Biochemist: The target is a DUF2442 domain-containing protein from Bacteroidota.

Target sequence: MNTLERTLSIINVSFKDNSTMILDLSNKRSVYIPLNEFPVIAALTSEERGDFEIIDDEYLSFLEIDEIYSLKELIG

Starting nanobody: QVQLQESGGGLVQPGGSLRLSCAASGFTSSIRYERWYRQAPGEEREFVAFIYASGGGANYADSVKGRFTISRDNGKNTLYLQMNSLKPEDTAVYFCVATTTARIESWGQGTQVTVSS

In silico complex, binder last:
């Protein structure tokens, strides 16, 4: 469990149809996450969601909000 | 420019507690978020904890959740790491890191934490 979590990295984040967050991972897989699972991210505008930072290859931060999300939290 | 100085490290028995401090000086109003990292000899640097300068958004590495607490005293421009239930595997040099709104990182010099009987 923990070993697999340590080997996965977030490569890219994108959004589809204002309803889905797509995480591209270092294992060449993509995870599709309904935005309604993350209401604070869902409340951002399309432009605000584009202002993100991937920190330490594992954490997702958005400029407009003071919340940080781990990869484990996102893919759960 | 931001300068960081850690303190509070030391030798402690397993199960003990330490509180690390990181005093920030210089252009501290530019800090957006801060982190603690640690590095044991011969190992890569490891993330420990994160907090926004506002005091929100605290997050932790799985290995320290429930035992460590990150916090800030905004009046003193000081970052803290409360470390409880310490284990030998927590032994490392601990670094504080500040990242500005311009994405410029500043690192402290580190403080040694040794957990041993």
């Amino acid at each position: 469990m923990n070993t697999l979590e340590r080997t996965l990295s977030i490569i890219n984040v994108s959004f589809k149809d204002n309803s889905t967050m797509i995480l591209d991972l270092s294992n060449k897989r993509s995870v599709y996450i309904p935005l309604n699972e993350f209401p604070v991210i869902a409340a951002l505008t399309s432009e605000e969601r584009g202002d993100f930072e991937i920190i330490d290859d594992e954490y997702l931060s958005f400029l407009e909000i003071d919340e940080i999300y781990s990869l484990k939290e996102l893919i759960g | 420019q931001v300068q960081l100085q850690e303190s509070g490290g030391g030798l402690v028995q397993p199960g003990g507690s330490l509180r690390l401090s990181c005093a920030a000086s210089g252009f501290t109003s530019s800090i957006r978020y801060e982190r603690w990292y640690r590095q044991a000899p011969g190992e890569e640097r490891e993330f420990v904890a994160f907090i926004y300068a506002s005091g929100g958004g605290a997050n932790y590495a799985d290995s320290v959740k429930g035992r460590f607490t990150i916090s800030r005293d905004n009046g003193k421009n000081t970052l803290y790491l409360q470390m409880n239930s310490l284990k030998p595997e927590d032994t490392a040099v601990y670094f504080c890191v500040a990242t500005t709104t311009a994405r410029i990182e500043s690192w402290g010099q580190g403080t040694q934490v040794t957990v041993s009987s």

All the structures and binding changes here are computed predictions, and none has been measured.

Numbering each chain sequentially, what does F50Y do in the nanobody's CDR2?

Structural biologist: It ranks lower, so the starting sequence remains the working design. The binder's Phe50 rests against the target's Ile55 and Ile68, and with tyrosine no reliable complex is predicted. The added hydroxyl may be hard to accommodate among those hydrophobic side chains.

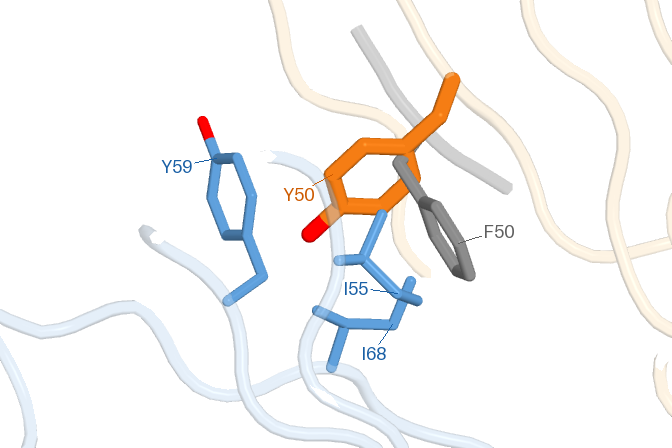
F50Y near target Ile55, Tyr59 and Ile68, with the old side chain gray, the new one orange and target residues blue. Only one of the repeated predictions is pictured each time, with dashes for its possible hydrogen bonds; the discussion ignores those that don't recur across predictions.

Biochemist: What about T99S, in CDR3?

Structural biologist: The prediction is essentially unchanged, and the edit is not kept. Neither threonine nor serine makes a lasting contact with the target, so removing the methyl group has little to alter here.

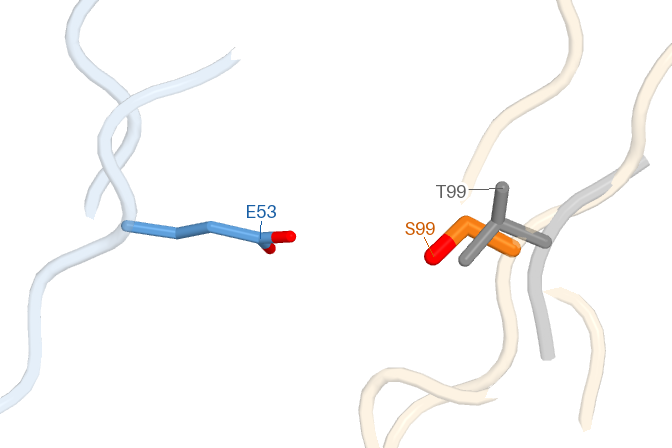
T99S with target Glu53.

Biochemist: And R103Y, further along that loop?

Structural biologist: That variant is a poorer predicted binder and is set aside. The binder's Arg103 only grazes target Phe52 and Glu53, yet tyrosine leaves the binding mode uncertain. A positive charge may be useful beside this acidic stretch even without close contact.

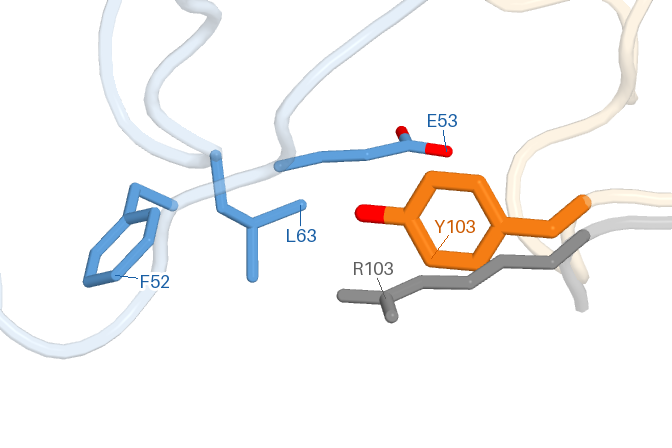
R103Y with target Phe52, Glu53 and Leu63.

Biochemist: How does a round combining R35K, Y52F, N59V and R103K fare?

Structural biologist: It comes out ahead in the prediction and becomes the working design. In CDR1, Lys35 preserves arginine's salt bridge to target Asp56 but no longer leans on Ile55. In CDR2, the binder's Phe52 gives up tyrosine's hydrogen bonds to target Ser61 and the Glu67 backbone, while still lying against Asp66, Glu67 and Ile68.

The binder's Val59 retains asparagine's contact with target Tyr59 and adds Ile68, a suitable neighbor for a nonpolar side chain. Lys103 engages more than arginine did, hydrogen bonding to the backbone of the target's Phe52 and resting on its Leu63. Since the edits arrive together, none can take the credit alone.

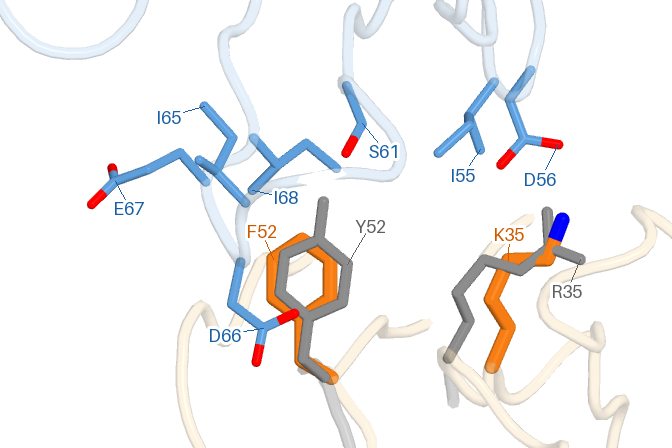
Y52F and R35K with target Ile55, Asp56, Ser61, Asp66, Glu67 and Ile68.

Biochemist: What happens with R32S, F50W, F52V and T101I?

Structural biologist: The set is computed to be unfavorable and is dropped. The binder's Arg32, in CDR1, had hydrogen bonded to target Ser61 and the backbone of Phe62 and Ile65, a reach serine lacks. Tryptophan adds bulk by target Ile55 and Ile68, valine removes the ring by Asp66 through Ile68, and isoleucine replaces a CDR3 threonine that only brushed Leu63. No dependable placement emerges, and the blame can't be divided.

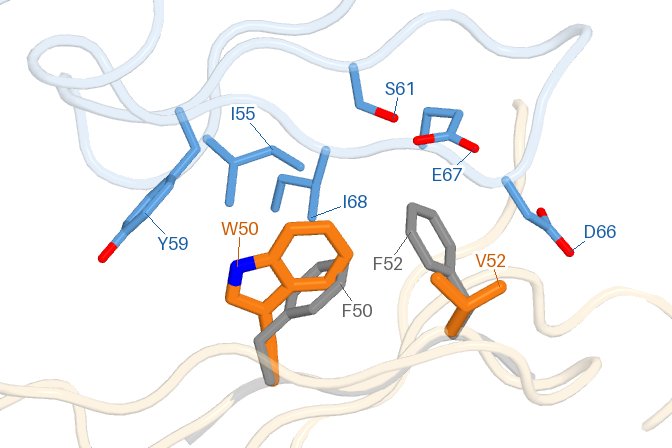
F50W and F52V overlaid on the earlier design's pose, with target Ile55, Asp66, Glu67 and Ile68.

Biochemist: And R32P, F50I, V59P and T101N together?

Structural biologist: They bring a large predicted loss, and the working design stands. The model can't settle on a complex. Proline cannot supply the hydrogen bonds of the binder's Arg32, and prolines at 32 and 59 could distort the backbone. The ring against target Ile55 and Ile68 also goes, while the effect of Asn101 can't be separated out.

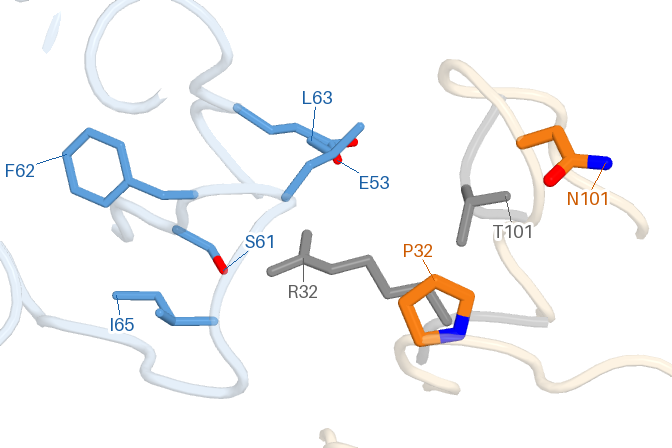
R32P and T101N overlaid on the earlier design's pose, with target Glu53, Ser61, Phe62 and Leu63.

Biochemist: What does F52H do by itself?

Structural biologist: It ranks lower, so phenylalanine stays. That ring covers the target loop from Asp66 to Ile68, whereas histidine gives no trustworthy arrangement. Its smaller, more polar ring is probably a weaker partner for Ile68 and the nonpolar parts of the acidic residues.

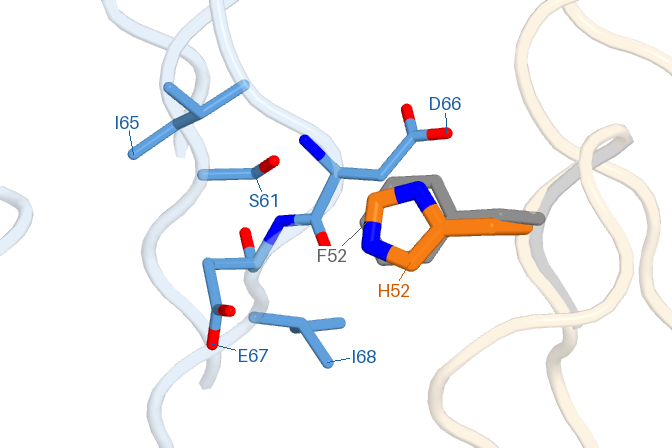
F52H overlaid on the earlier design's pose, with target Ser61, Asp66, Glu67 and Ile68.

Biochemist: How about Y33W, S54Y, V59I and K103R?

Structural biologist: This variant comes out far behind in the prediction and is discarded. In CDR1, the binder's Tyr33 had hydrogen bonded to target Glu53 and lain against Ile55, while Ser54 in CDR2 had hydrogen bonded to Asp66. Larger rings may spoil both fits. The other edits enlarge the residues facing target Tyr59 and Leu63, and with no clear complex the cause stays open.

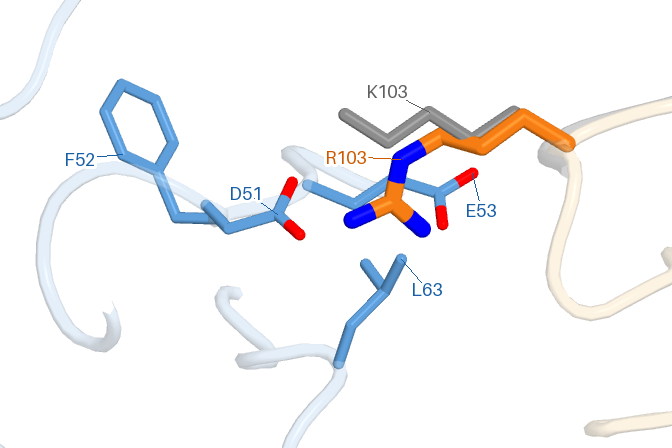
K103R overlaid on the earlier design's pose, with target Asp51, Phe52, Glu53 and Leu63.

Biochemist: What does F50Y do in the present working design?

Structural biologist: It is a much poorer predicted binder, and again it isn't kept. Phenylalanine's packing against target Ile55 and Ile68 gives way to an uncertain pose. The hydroxyl is thus disfavored in both backgrounds, perhaps because it would be buried without a partner.

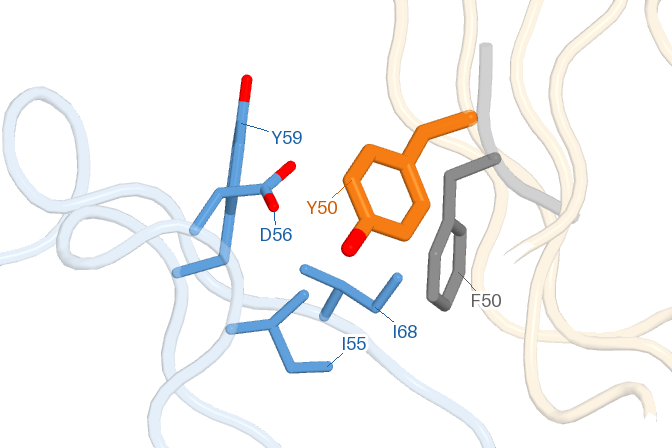
F50Y with target Ile55, Asp56, Tyr59 and Ile68.

Biochemist: And T101Y, in CDR3?

Structural biologist: That is a predicted gain, and it joins the working design. Threonine only skimmed target Leu63, and tyrosine skims both Leu63 and Asp66. The larger side chain may cover a little more of the interface's edge, but such light contacts don't really explain the result.

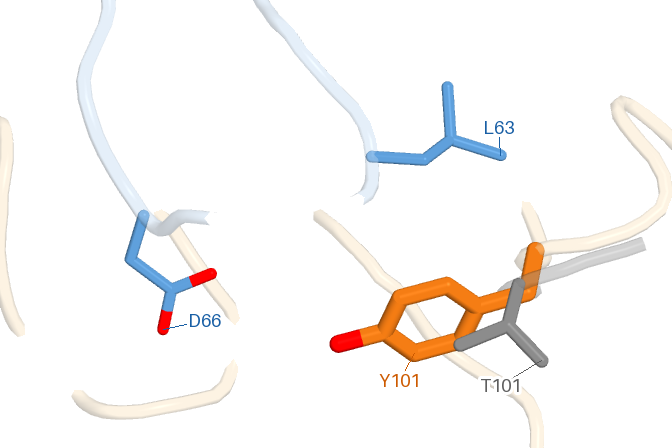
T101Y with target Leu63 and Asp66.

Biochemist: What comes of R32T, Y33Q, F50Y and T99S?

Structural biologist: The combination is computed to be strongly unfavorable and goes no further. By now the binder's Arg32 has a salt bridge to target Glu53, which Tyr33 also holds by a hydrogen bond. Both residues are replaced at once, alongside the previously disfavored Tyr50 and a small change at the lightly engaged position 99. No convincing complex remains to show which matters most.

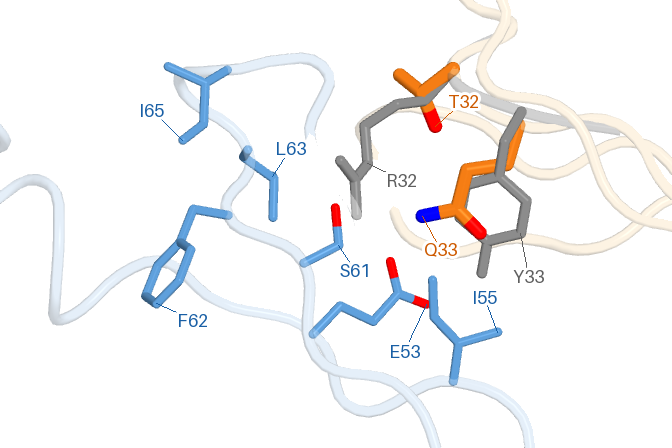
R32T and Y33Q overlaid on the earlier design's pose, with target Glu53, Ile55, Ser61 and Leu63.

Biochemist: What about F52V alone?

Structural biologist: It ranks far lower, and the binder keeps Phe52. Valine is hydrophobic but presumably too short to span target Asp66, Glu67 and Ile68 as the ring does, and its pose is unresolved. Taken with histidine, this suggests the position needs a broad, largely nonpolar face.

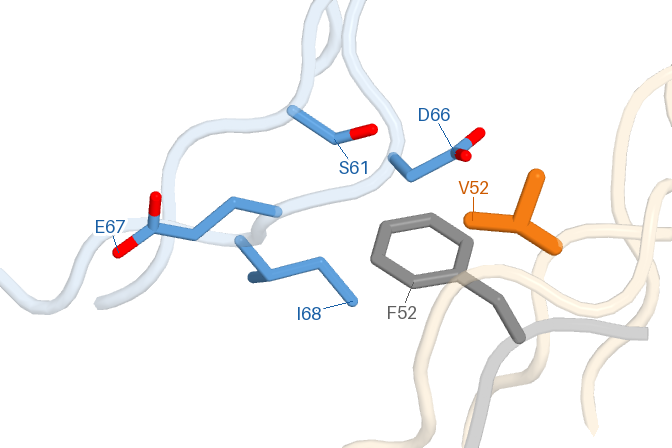
F52V with target Ser61, Asp66, Glu67 and Ile68.

Biochemist: And R32I?

Structural biologist: The predicted loss is large, so arginine stays. It pairs with target Glu53, hydrogen bonds to Ser61 and the Phe62 backbone, and lies along Leu63. Isoleucine could imitate only the nonpolar contact, and the model finds no secure placement for it. The long, charged side chain appears to be an anchor.

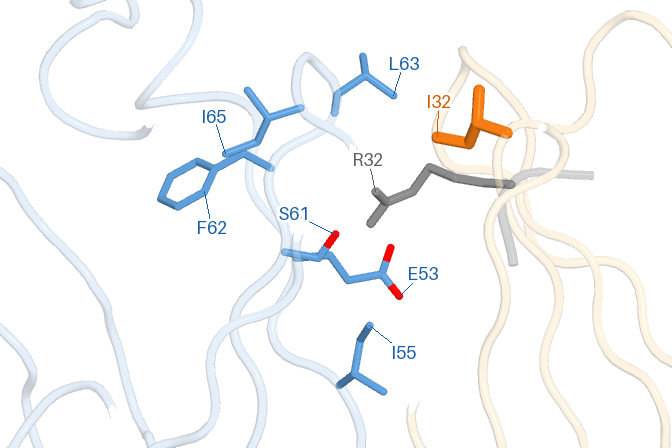
R32I with target Glu53, Ser61, Phe62 and Leu63.

Biochemist: How does F50Q fare?

Structural biologist: It comes out well behind in the prediction, by a wide margin, and is left out. A flexible polar amide replaces the ring against target Ile55 and Ile68, and the binding mode becomes unclear. Those isoleucines offer an amide no side-chain hydrogen bonds, which may be the problem.

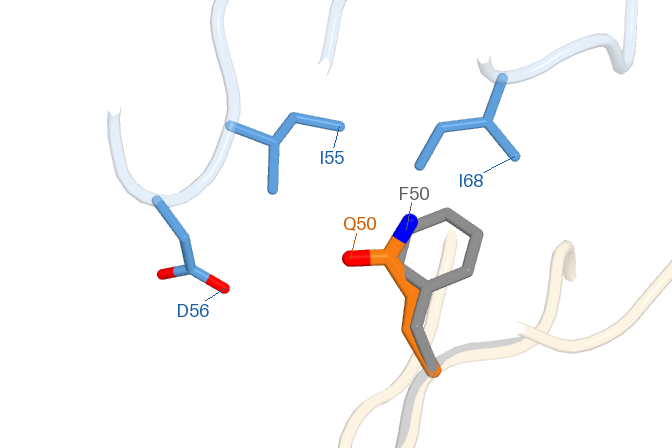
F50Q overlaid on the earlier design's pose, with target Ile55, Asp56 and Ile68.

Biochemist: What does T99S do in this background?

Structural biologist: Here it is computed to be favorable and enters the working design. Serine, like threonine, makes only glancing contact with target Glu53, but the binder's Lys103 gains a salt bridge to target Asp51. The smaller residue may let CDR3 settle differently. Since the same edit was neutral in the starting sequence, its value seems to depend on the other changes.

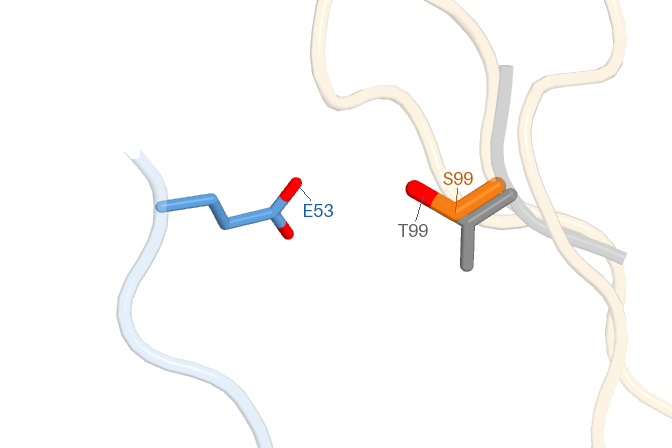
T99S with target Glu53.

Biochemist: And G57P, in CDR2?

Structural biologist: It gives a poorer predicted binder, so glycine is retained. Glycine just reaches target Ile68, and proline has no persistent contact. So little is lost that I would suspect the loop's shape, because proline forbids many backbone angles open to glycine.

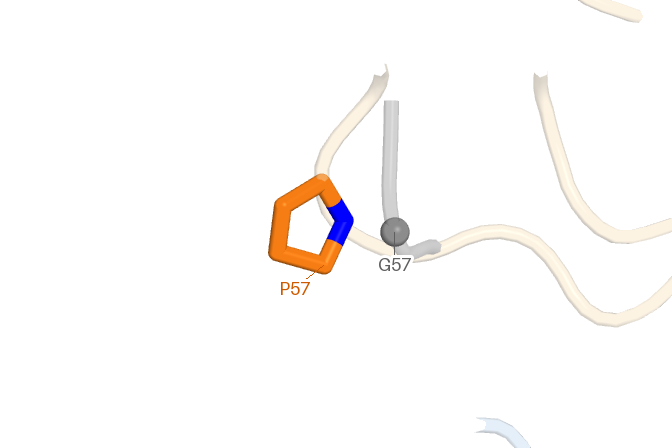
A close-up of G57P, with no target residue near enough to be drawn.

Biochemist: What is the result of F50L, F52I, G57N and Y101D?

Structural biologist: The variant ranks much lower and is not adopted, although some contacts are new. The binder's Leu50 touches target Ile55, Tyr59 and Ile68, where phenylalanine in the working design touches only Ile68. Asn57 meets target Glu67 and Ile68 and hydrogen bonds to the latter's backbone.

However, the binder's Ile52 keeps Ile68 but loses Asp66 and Glu67, and Asp101 loses the light touch on Leu63. Lys103 also lets go of target Asp51, Phe52 and Leu63. Losing the rings or adding negative charge near an acidic surface could each contribute.

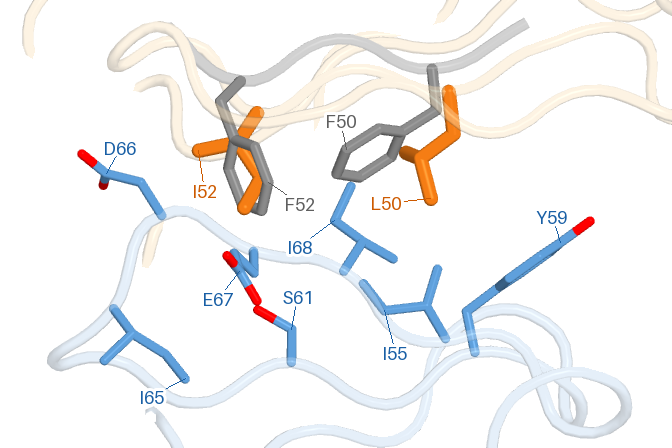
F52I and F50L with target Ile55, Tyr59, Asp66, Glu67 and Ile68.

Biochemist: What about Y33H?

Structural biologist: It is a predicted loss, and tyrosine stays. Histidine keeps the hydrogen bond to target Glu53 and the contact with Ile55, but no longer packs against Glu53. The binder's Lys35 also loses its salt bridge to target Asp56. Arg32 gains hydrogen bonds to the target backbone at Phe62 and Ile65, and framework Phe47 meets Asp56, but these apparently don't compensate. Tyrosine's size may matter as well as its hydrogen bond.

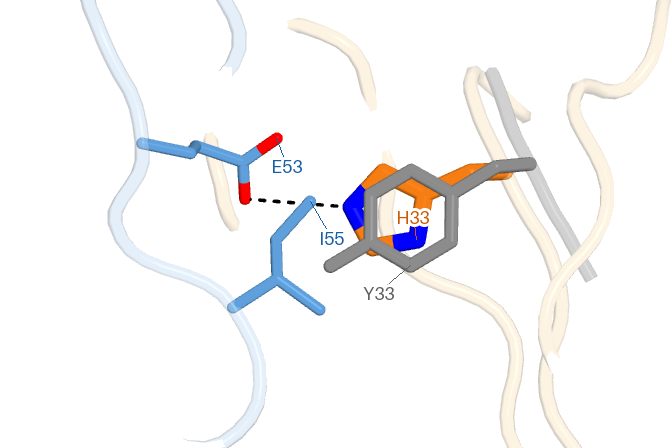
Y33H with target Glu53 and Ile55.

Biochemist: And F50V?

Structural biologist: It is computed to be strongly unfavorable, so the working design is unchanged. Valine still touches target Ile68. The binder even gains a hydrogen bond from Arg32 to the target's Phe62 backbone, and packing from framework Tyr37 and Phe47 onto Asp56. The contacts don't account for the loss, though valine may leave space that the ring had filled.

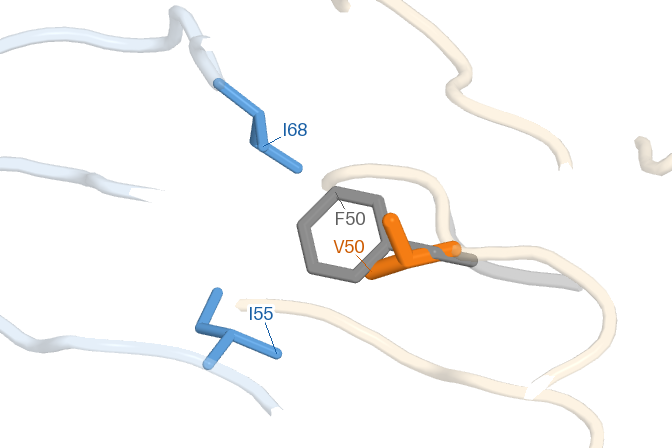
F50V with target Ile55 and Ile68.

Biochemist: Which design is best overall?

Structural biologist: The one carrying R35K, Y52F, N59V, T99S, T101Y and R103K. It is a far better predicted binder than the start, with moderate confidence in the modelled interface.

Final sequence: QVQLQESGGGLVQPGGSLRLSCAASGFTSSIRYEKWYRQAPGEEREFVAFIFASGGGAVYADSVKGRFTISRDNGKNTLYLQMNSLKPEDTAVYFCVASTYAKIESWGQGTQVTVSS

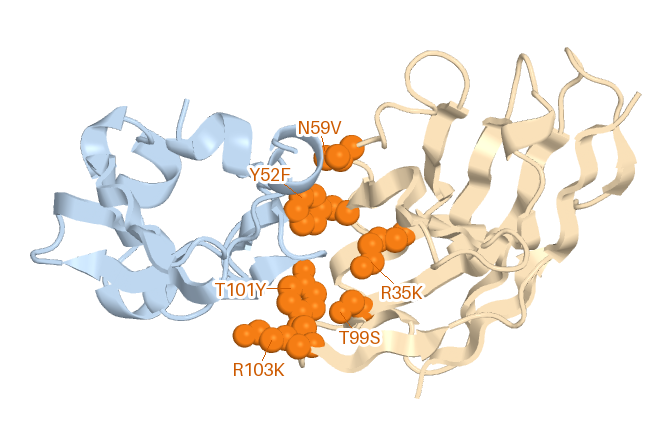
The whole final complex, with the target pale blue, the binder pale orange and side chains that differ from the start as orange spheres.

Biochemist: So what does this target want from a binder?

Structural biologist: The predictions favor positive and hydrogen-bonding groups for its acidic residues, with nonpolar packing around its Ile68. On the binder, Arg32 engages target Glu53, Ser61 and Leu63, while Tyr33 holds Glu53 and covers Ile55. Lys35 and framework Tyr37 meet target Asp56, Ser54 hydrogen bonds to Asp66, and Lys103 reaches Asp51 and the Phe52 backbone.

For packing, the predictions favor phenylalanine at binder positions 50 and 52, with Val59 against target Tyr59 and Ile68, though the edits at 52 and 59 were gains only as part of a group. Ser99 and Tyr101 help in this background despite little direct contact.

They disfavor polar or smaller side chains at binder position 50, histidine or valine at 52, histidine at 33, proline at 57, and uncharged replacements at 32 or 103. Extra contacts alone do not ensure a predicted gain when these side chains are given up.